User: How does a nanobody grip a site that offers mostly small hydrophobic side chains on a helix, beside a loop carrying several aspartates? The target is a gene transfer agent protein from Alphaproteobacteria.

Target sequence: MSVSRELQTAILNALVADAGVGALVGDRIYDGMPSNGQYPCITVGPTDSFNEDLACVDARTETVQLDVWSRDQGRMGPCKDICDAVKDALHLADITLTQHALIRIRTGGIRVFRDADGITAHGVVTVEADLEEING

Starting nanobody: QVQLVESGGGLVQPGGSLRLSCAASGFTFSDYNMTWVRQAPGKGPEWIAVIVGDKPYPRTDSTKGRFTISRDNAKNTLYLQMTSLKPEDTALYYCAKILYASNEDGSSYRGPGTQVTVSS

A model of the two together, with the target as the first chain:
């Protein structure tokens, strides 16, 4: 299993375990929007992987995008609340990977938009994890 | 096909105890986080606790310390041990699979529930 997939699962598990996130979205945390998905919810977006090409460093940065969706007649407040809960949940996250040590995890940014339909708010939470490969 | 079937509900006096079971089939049970949810008539769902891997996390303050979620992966079964039951615990209790695959609809991830009634 790739480290990117392991990290995605660990992030989703941390969100599922968090009471603050659960109070806002319940169990509506998906690895992709289902055909009958309910609002509000959190879905996993694109991931990116970057290697630090510096001498003697076996390190990489993984970026995971989480998408937050809410519908309150275009009001963005509920979406912002969920994004903040996600940030707080990841601050407390206990993440263990099989072939990498987690150096740090943080939210790299939160952006909230109103979708073109005028009723859906869309939040983008960028999660960044700095990892060090465990030589084994 | 995915199936979740709850059992162990019934009528119990205040202060009593019950153990709810959720039998799972049609999926690799140990791969999924699980939860117990309750819903009283005329009220919204209340997420009681979640189990992530084998680690329990309470979600509702009013049941914290009284209700314990657990699982037995060898038996494909999720449990809710309830103690010190109160009339306000009267509800339909159902189990649910937390992270469903994108190829499943959301309604297939929960069972029909088991009724718990706490009354003198």
């Amino acid at each position: 299993m790739s480290v990117s997939r392991e990290l995605q699962t660990a992030i989703l598990n941390a969100l599922v375990a968090d009471a603050g996130v659960g109070a806002l979205v319940g169990d509506r945390i998906y690895d992709g929007m289902p055909s009958n998905g309910q609002y509000p919810c959190i879905t996993v977006g694109p991931t990116d992987s970057f290697n630090e090409d510096l001498a003697c460093v076996d390190a990489r940065t993984e970026t995971v995008q989480l998408d937050v969706w809410s519908r309150d007649q275009g009001r963005m407040g509920p979406c912002k609340d969920i994004c903040d809960a996600v940030k707080d949940a990841l601050h407390l996250a206990d993440i263990t990977l099989t072939q990498h040590a987690l150096i740090r995890i943080r939210t790299g940014g939160i952006r909230v938009f109103r979708d073109a339909d005028g009723i859906t708010a869309h939040g983008v939470v960028t999660v960044e994890a700095d990892l060090e490969e465990i030589n084994g | 096909q995915v199936q979740l079937v709850e059992s162990g509900g019934g009528l119990v006096q205040p202060g009593g105890s019950l153990r709810l079971s959720c039998a799972a089939s049609g999926f690799t049970f140990s791969d999924y986080n699980m939860t117990w949810v309750r819903q009283a008539p005329g009220k919204g769902p209340e997420w009681i606790a979640v189990i992530v891997g084998d680690k329990p996390y309470p979600r509702t303050d009013s049941t914290k310390g009284r209700f314990t979620i657990s699982r037995d992966n060898a038996k494909n079964t999720l449990y809710l041990q309830m103690t010190s039951l109160k009339p306000e615990d009267t509800a339909l209790y159902y189990c649910a699979k937390i992270l469903y695959a994108s190829n499943e609809d959301g309604s297939s991830y929960r069972g029909p529930g088991t009724q718990v009634t706490v009354s003198s």

Expert: It has to cover the nonpolar surface closely while giving any polar groups it buries a partner in place of water. Every structure and outcome here is computed, with no measurement behind it. Numbering runs sequentially along each chain, without an antibody scheme.

User: The first mutant is N33Y. Binder N33, in CDR1, hydrogen-bonds to target N13. What happens?

Expert: Predicted affinity decreases sharply, and no reliable binding arrangement emerges. Tyrosine is probably too large to reproduce asparagine's close polar contact.

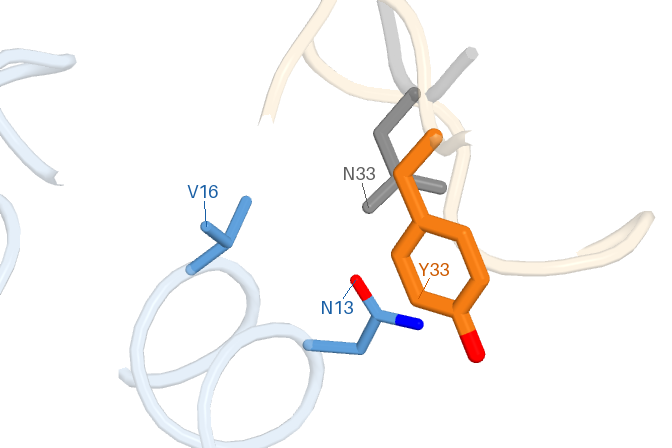
N33Y is shown near target N13 and V16, with the old side chain gray, the new one orange and target residues blue. Throughout, dashed lines are the polar contacts of just the one model drawn; some don't hold up in repeat predictions, and the text doesn't count them.

User: What about D105T? That CDR3 aspartate only grazes target N36.

Expert: The mutant ranks lower than the start, and its placement is uncertain. So faint a contact does not explain the loss.

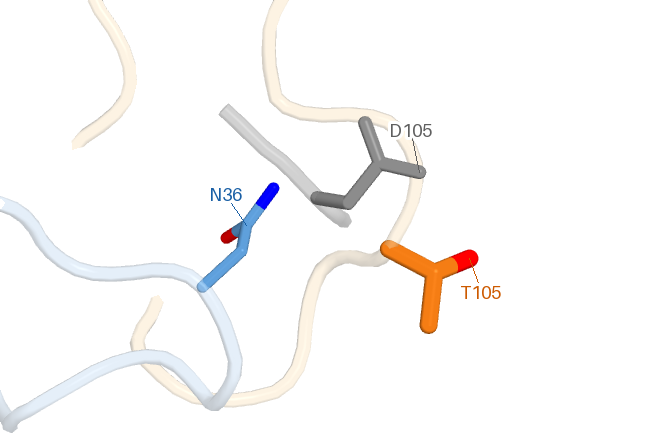
D105T is shown beside target N36.

User: Binder V52, in CDR2, rests against target N13, V16 and A17. How does V52T fare?

Expert: It is predicted to bind far more weakly, with no dependable pose. Threonine is similar in shape, so the likely cost is a hydroxyl replacing a methyl against a largely nonpolar patch.

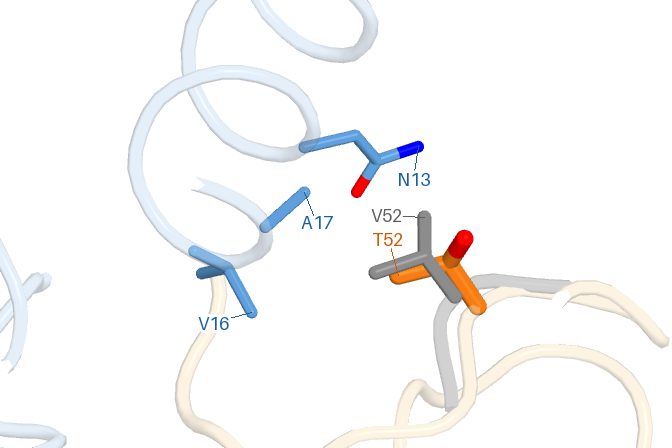
V52T is laid onto the earlier pose, with target N13, V16 and A17.

User: And V52P with Y57L? Besides that valine, this changes a CDR2 tyrosine touching target A17.

Expert: The pair is expected to hurt badly, and the complex is poorly defined. Proline may distort CDR2, or leucine may cover the helix less well, but the effects cannot be separated.

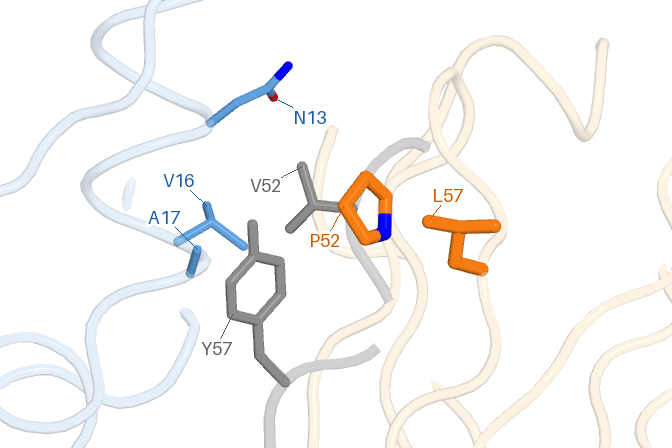
V52P and Y57L are overlaid on the earlier pose near target N13, V16 and A17.

User: In CDR3, Y100 lies against target Y30. What does Y100M do?

Expert: Predicted affinity increases, making this the running best. Methionine keeps that contact, and its backbone hydrogen-bonds to the backbone of target D31. Binder R59 also reaches target A19, and binder S102 meets target G32. A flexible side chain may let CDR3 settle closer.

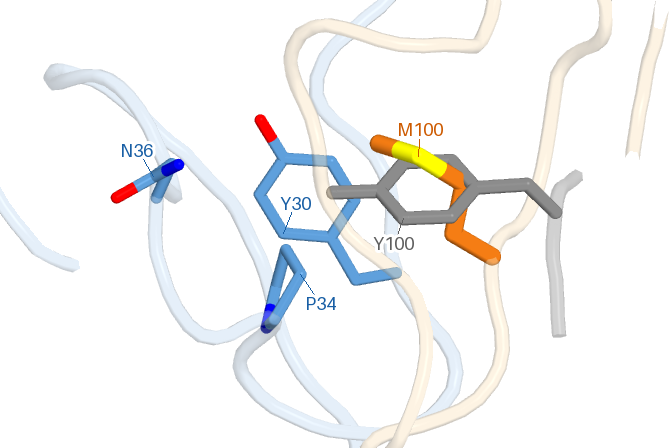
Y100M appears with target Y30, P34 and N36.

User: How about R59F on top of that? This CDR2 arginine hydrogen-bonds to the backbone of target V16 and touches A19.

Expert: The mutant is predicted to bind more tightly and becomes the running best. Phenylalanine lies across target A17, D18 and A19, suggesting that covering the helix end is worth more than the lost hydrogen bond. Elsewhere, binder M100 reaches target L12, while binder W47 and the G106 backbone gain hydrogen bonds to target D27 and N36, respectively.

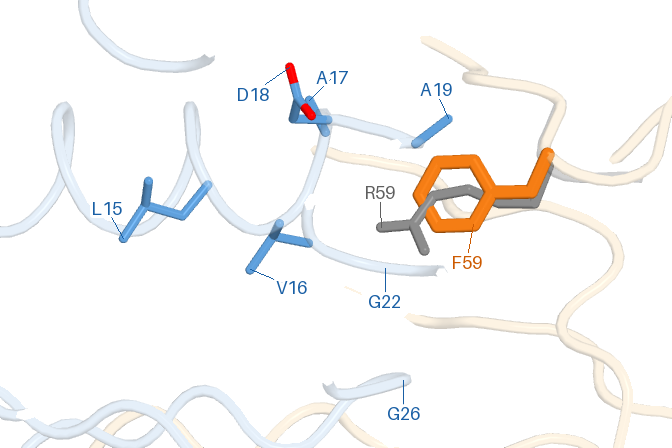
R59F is shown with target residues including V16, A17, D18 and A19.

User: What of V52I with S107L? The valine contacts target N13, V16 and A17, and the backbone of CDR3's S107 hydrogen-bonds to target N36.

Expert: This ranks far below the running best. Isoleucine keeps the same neighbors, while leucine touches target N36 without the hydrogen bond. The bonds from binder W47 and G106 disappear, as does F59's contact with target D18. Extra bulk at either position may disturb the fit.

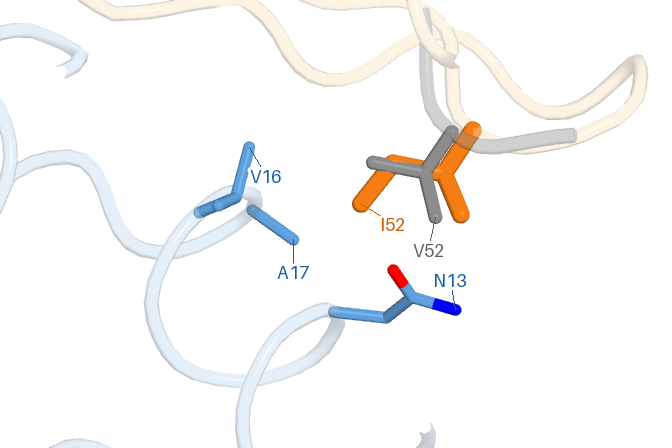
V52I is shown against target N13, V16 and A17.

User: Binder T35, in CDR1, just brushes target D27. What follows from T35R?

Expert: It is expected to be a weaker binder. Arginine forms a salt bridge with target D27, binder K55 forms another with target D94, and binder S102 hydrogen-bonds to target D31. However, binder V50 and V52 leave target V16, and binder W47 loses its hydrogen bond. The new polar pairs apparently do not repay those losses.

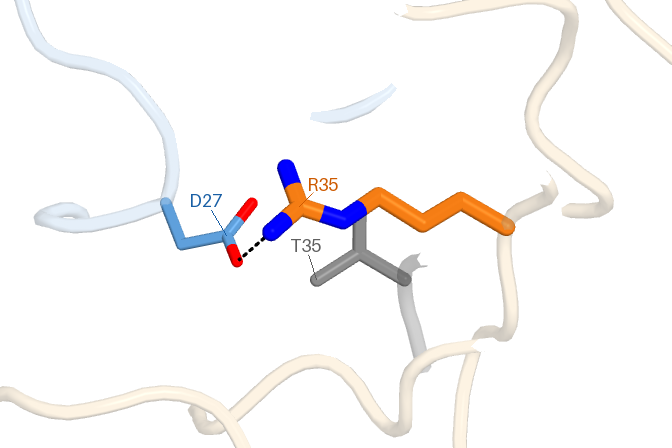
T35R is drawn with target D27.

User: Suppose T35D comes with F59Y, changing that threonine near target D27 and the ring covering target A17 to A19?

Expert: Predicted affinity falls steeply, and the nanobody cannot be placed with confidence. Repulsion from target D27 is plausible, though tyrosine's added hydroxyl could also contribute.

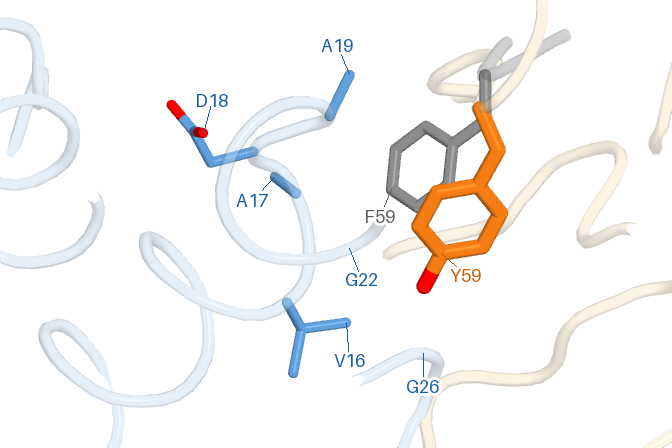
F59Y is laid onto the earlier pose near target V16, A17, D18 and A19.

User: And N33I with G106S? Binder N33 hydrogen-bonds to target N13, and the backbone of G106, in CDR3, to target N36.

Expert: The mutant ranks much lower and has no trustworthy pose. Isoleucine cannot make the side-chain hydrogen bond, and serine may restrict a turn that glycine allows. Either could be responsible.

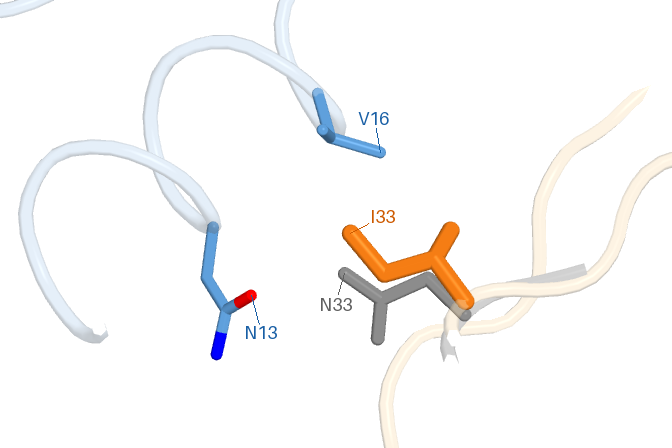
N33I is overlaid on the earlier pose beside target N13 and V16.

User: Binder D105 now skims target S35 and N36. What about D105L?

Expert: It is predicted to bind much more weakly. Leucine finds no consistent partner, the pose shifts, and binder G106 loses its bond to target N36. Since threonine also ranks lower here, aspartate may support the loop's shape or suit its exposure to water.

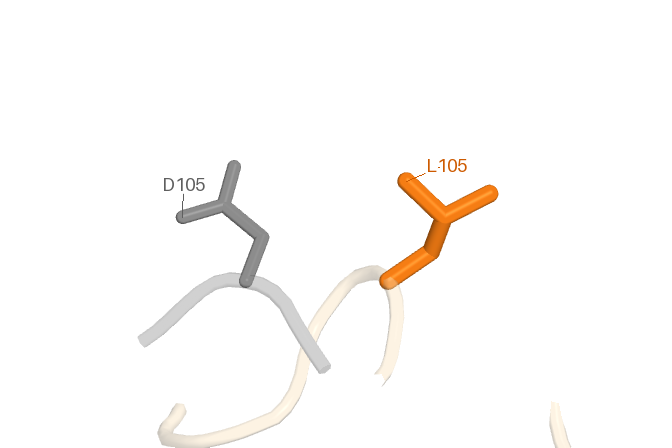
D105L is shown with the old binder laid onto the new pose and no target residue close enough to draw.

User: How do Y57I and F59Y do together? The original rings touch target A17 and target A17 to A19, respectively.

Expert: They are expected to hurt greatly. Isoleucine still meets target A17. Binder Y59 hydrogen-bonds to target V16's backbone and keeps A19 but leaves A17 and D18, much like the earlier arginine. Reduced coverage may matter, although neither substitution is tested alone.

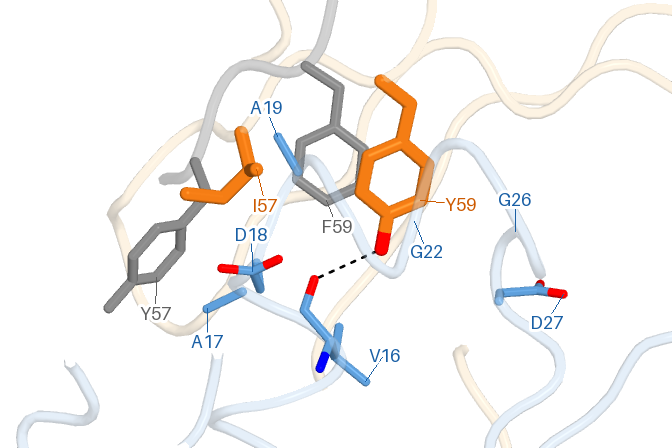
Y57I and F59Y appear with target residues including V16, A17, D18 and A19.

User: CDR3's A101 makes only marginal contact with target D31. What does A101D do?

Expert: Predicted affinity is essentially unchanged, so the running best keeps alanine. The aspartate also scarcely reaches target D31, perhaps leaving water to screen the like charges.

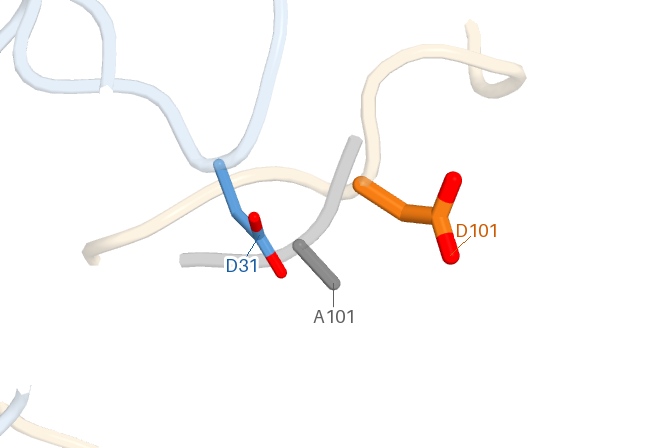
A101D is shown next to target D31.

User: And V50F, where the CDR2 valine sits against target V16?

Expert: That is expected to be a far weaker binder, with no well-defined complex. The ring probably needs more room than this position offers.

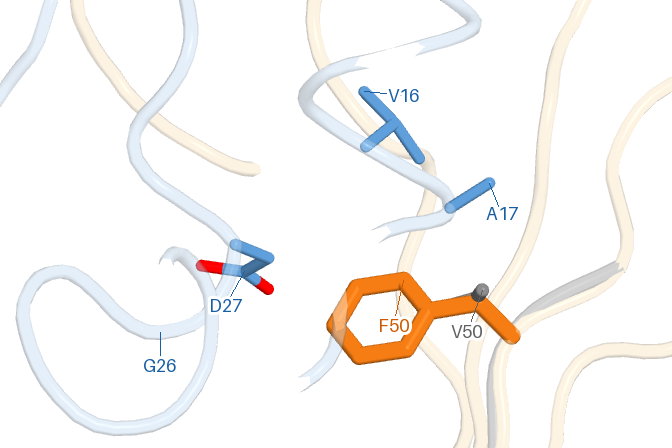
V50F is laid onto the earlier pose with target V16, A17, G26 and D27.

User: What about T35Y, at the threonine on the fringe of target D27?

Expert: Predicted affinity decreases greatly, and the binding geometry is unresolved. With arginine also ranking lower, limited space is a reasonable inference.

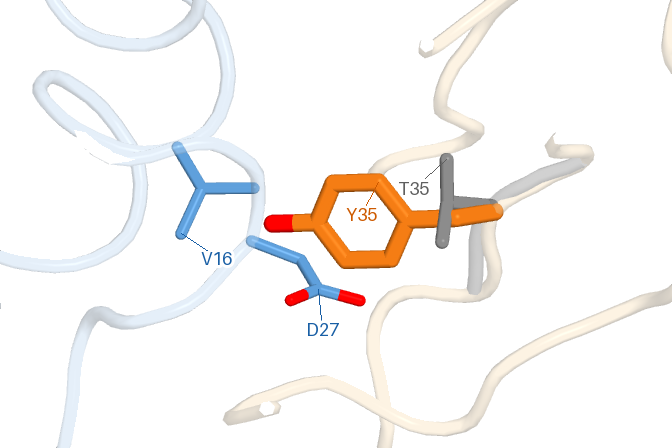
T35Y is overlaid on the earlier pose near target V16 and D27.

User: What if M100Y accompanies A101D? The methionine touches target L12, and the alanine grazes target D31.

Expert: This mutant ranks higher and becomes the running best. Tyrosine nestles among target L12, N13, V16 and I29, hydrogen-bonding to the backbones of L12 and N13 and to N13's side chain. Its own backbone pairs with that of target D31. Binder D101 sits near D31's like charge, while binder S102 gains hydrogen bonds to D31 and contact with target P34. Binder W47's hydrogen bond is lost, and binder V50 and V52 leave target V16.

The starting tyrosine lies against target Y30 instead, so its value seems to depend on context. A101D alone is neutral, but it or F59 may help the ring adopt this position.

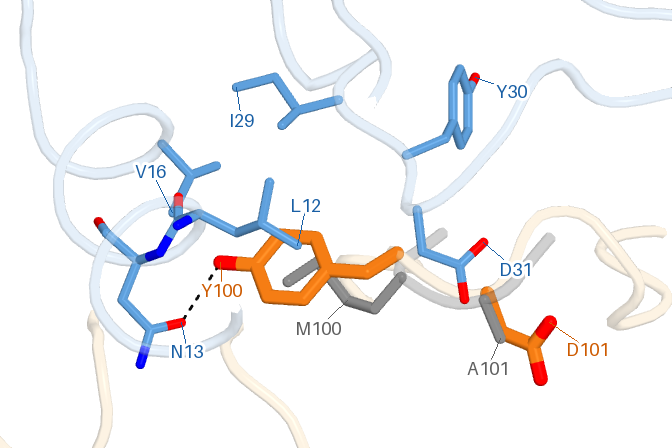
M100Y and A101D are shown with target L12, N13, V16, I29, Y30 and D31.

User: Which design is best overall?

Expert: That last mutant, which differs from the start only by R59F and A101D. It is predicted to bind far more tightly than the start, with a confidently modelled interface.

Final sequence: QVQLVESGGGLVQPGGSLRLSCAASGFTFSDYNMTWVRQAPGKGPEWIAVIVGDKPYPFTDSTKGRFTISRDNAKNTLYLQMTSLKPEDTALYYCAKILYDSNEDGSSYRGPGTQVTVSS

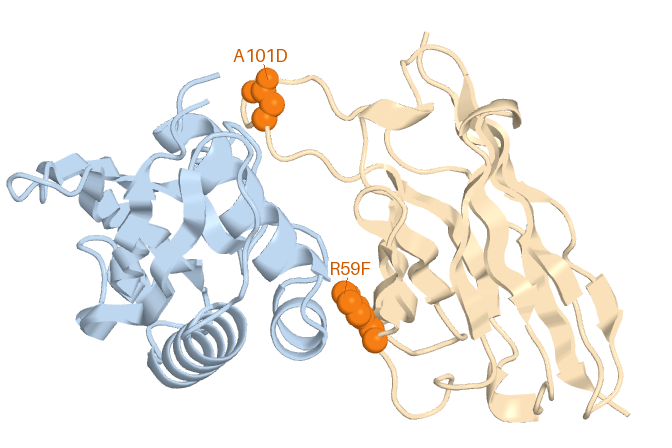
The whole final complex shows the target in pale blue, the binder in pale orange and the side chains changed by R59F and A101D as orange spheres.

User: What does this target want from a binder?

Expert: The predictions favor close, largely nonpolar coverage of the target helix by binder V52, Y57, F59 and I98, with framework W47 against target G26 and D27. They also favor well-placed hydrogen bonds: binder N33 to target N13, Y100 to the helix, and the Y100 backbone and S102 to target D31. Tyrosine at 100 is preferred alongside F59 and D101, whereas methionine ranks higher in the starting context.

They disfavor bulky side chains at binder positions 33, 35 and 50, a hydroxyl at 52, and replacing D105 with threonine or leucine. An added salt bridge is not expected to help here when it comes at the cost of the fit against the helix.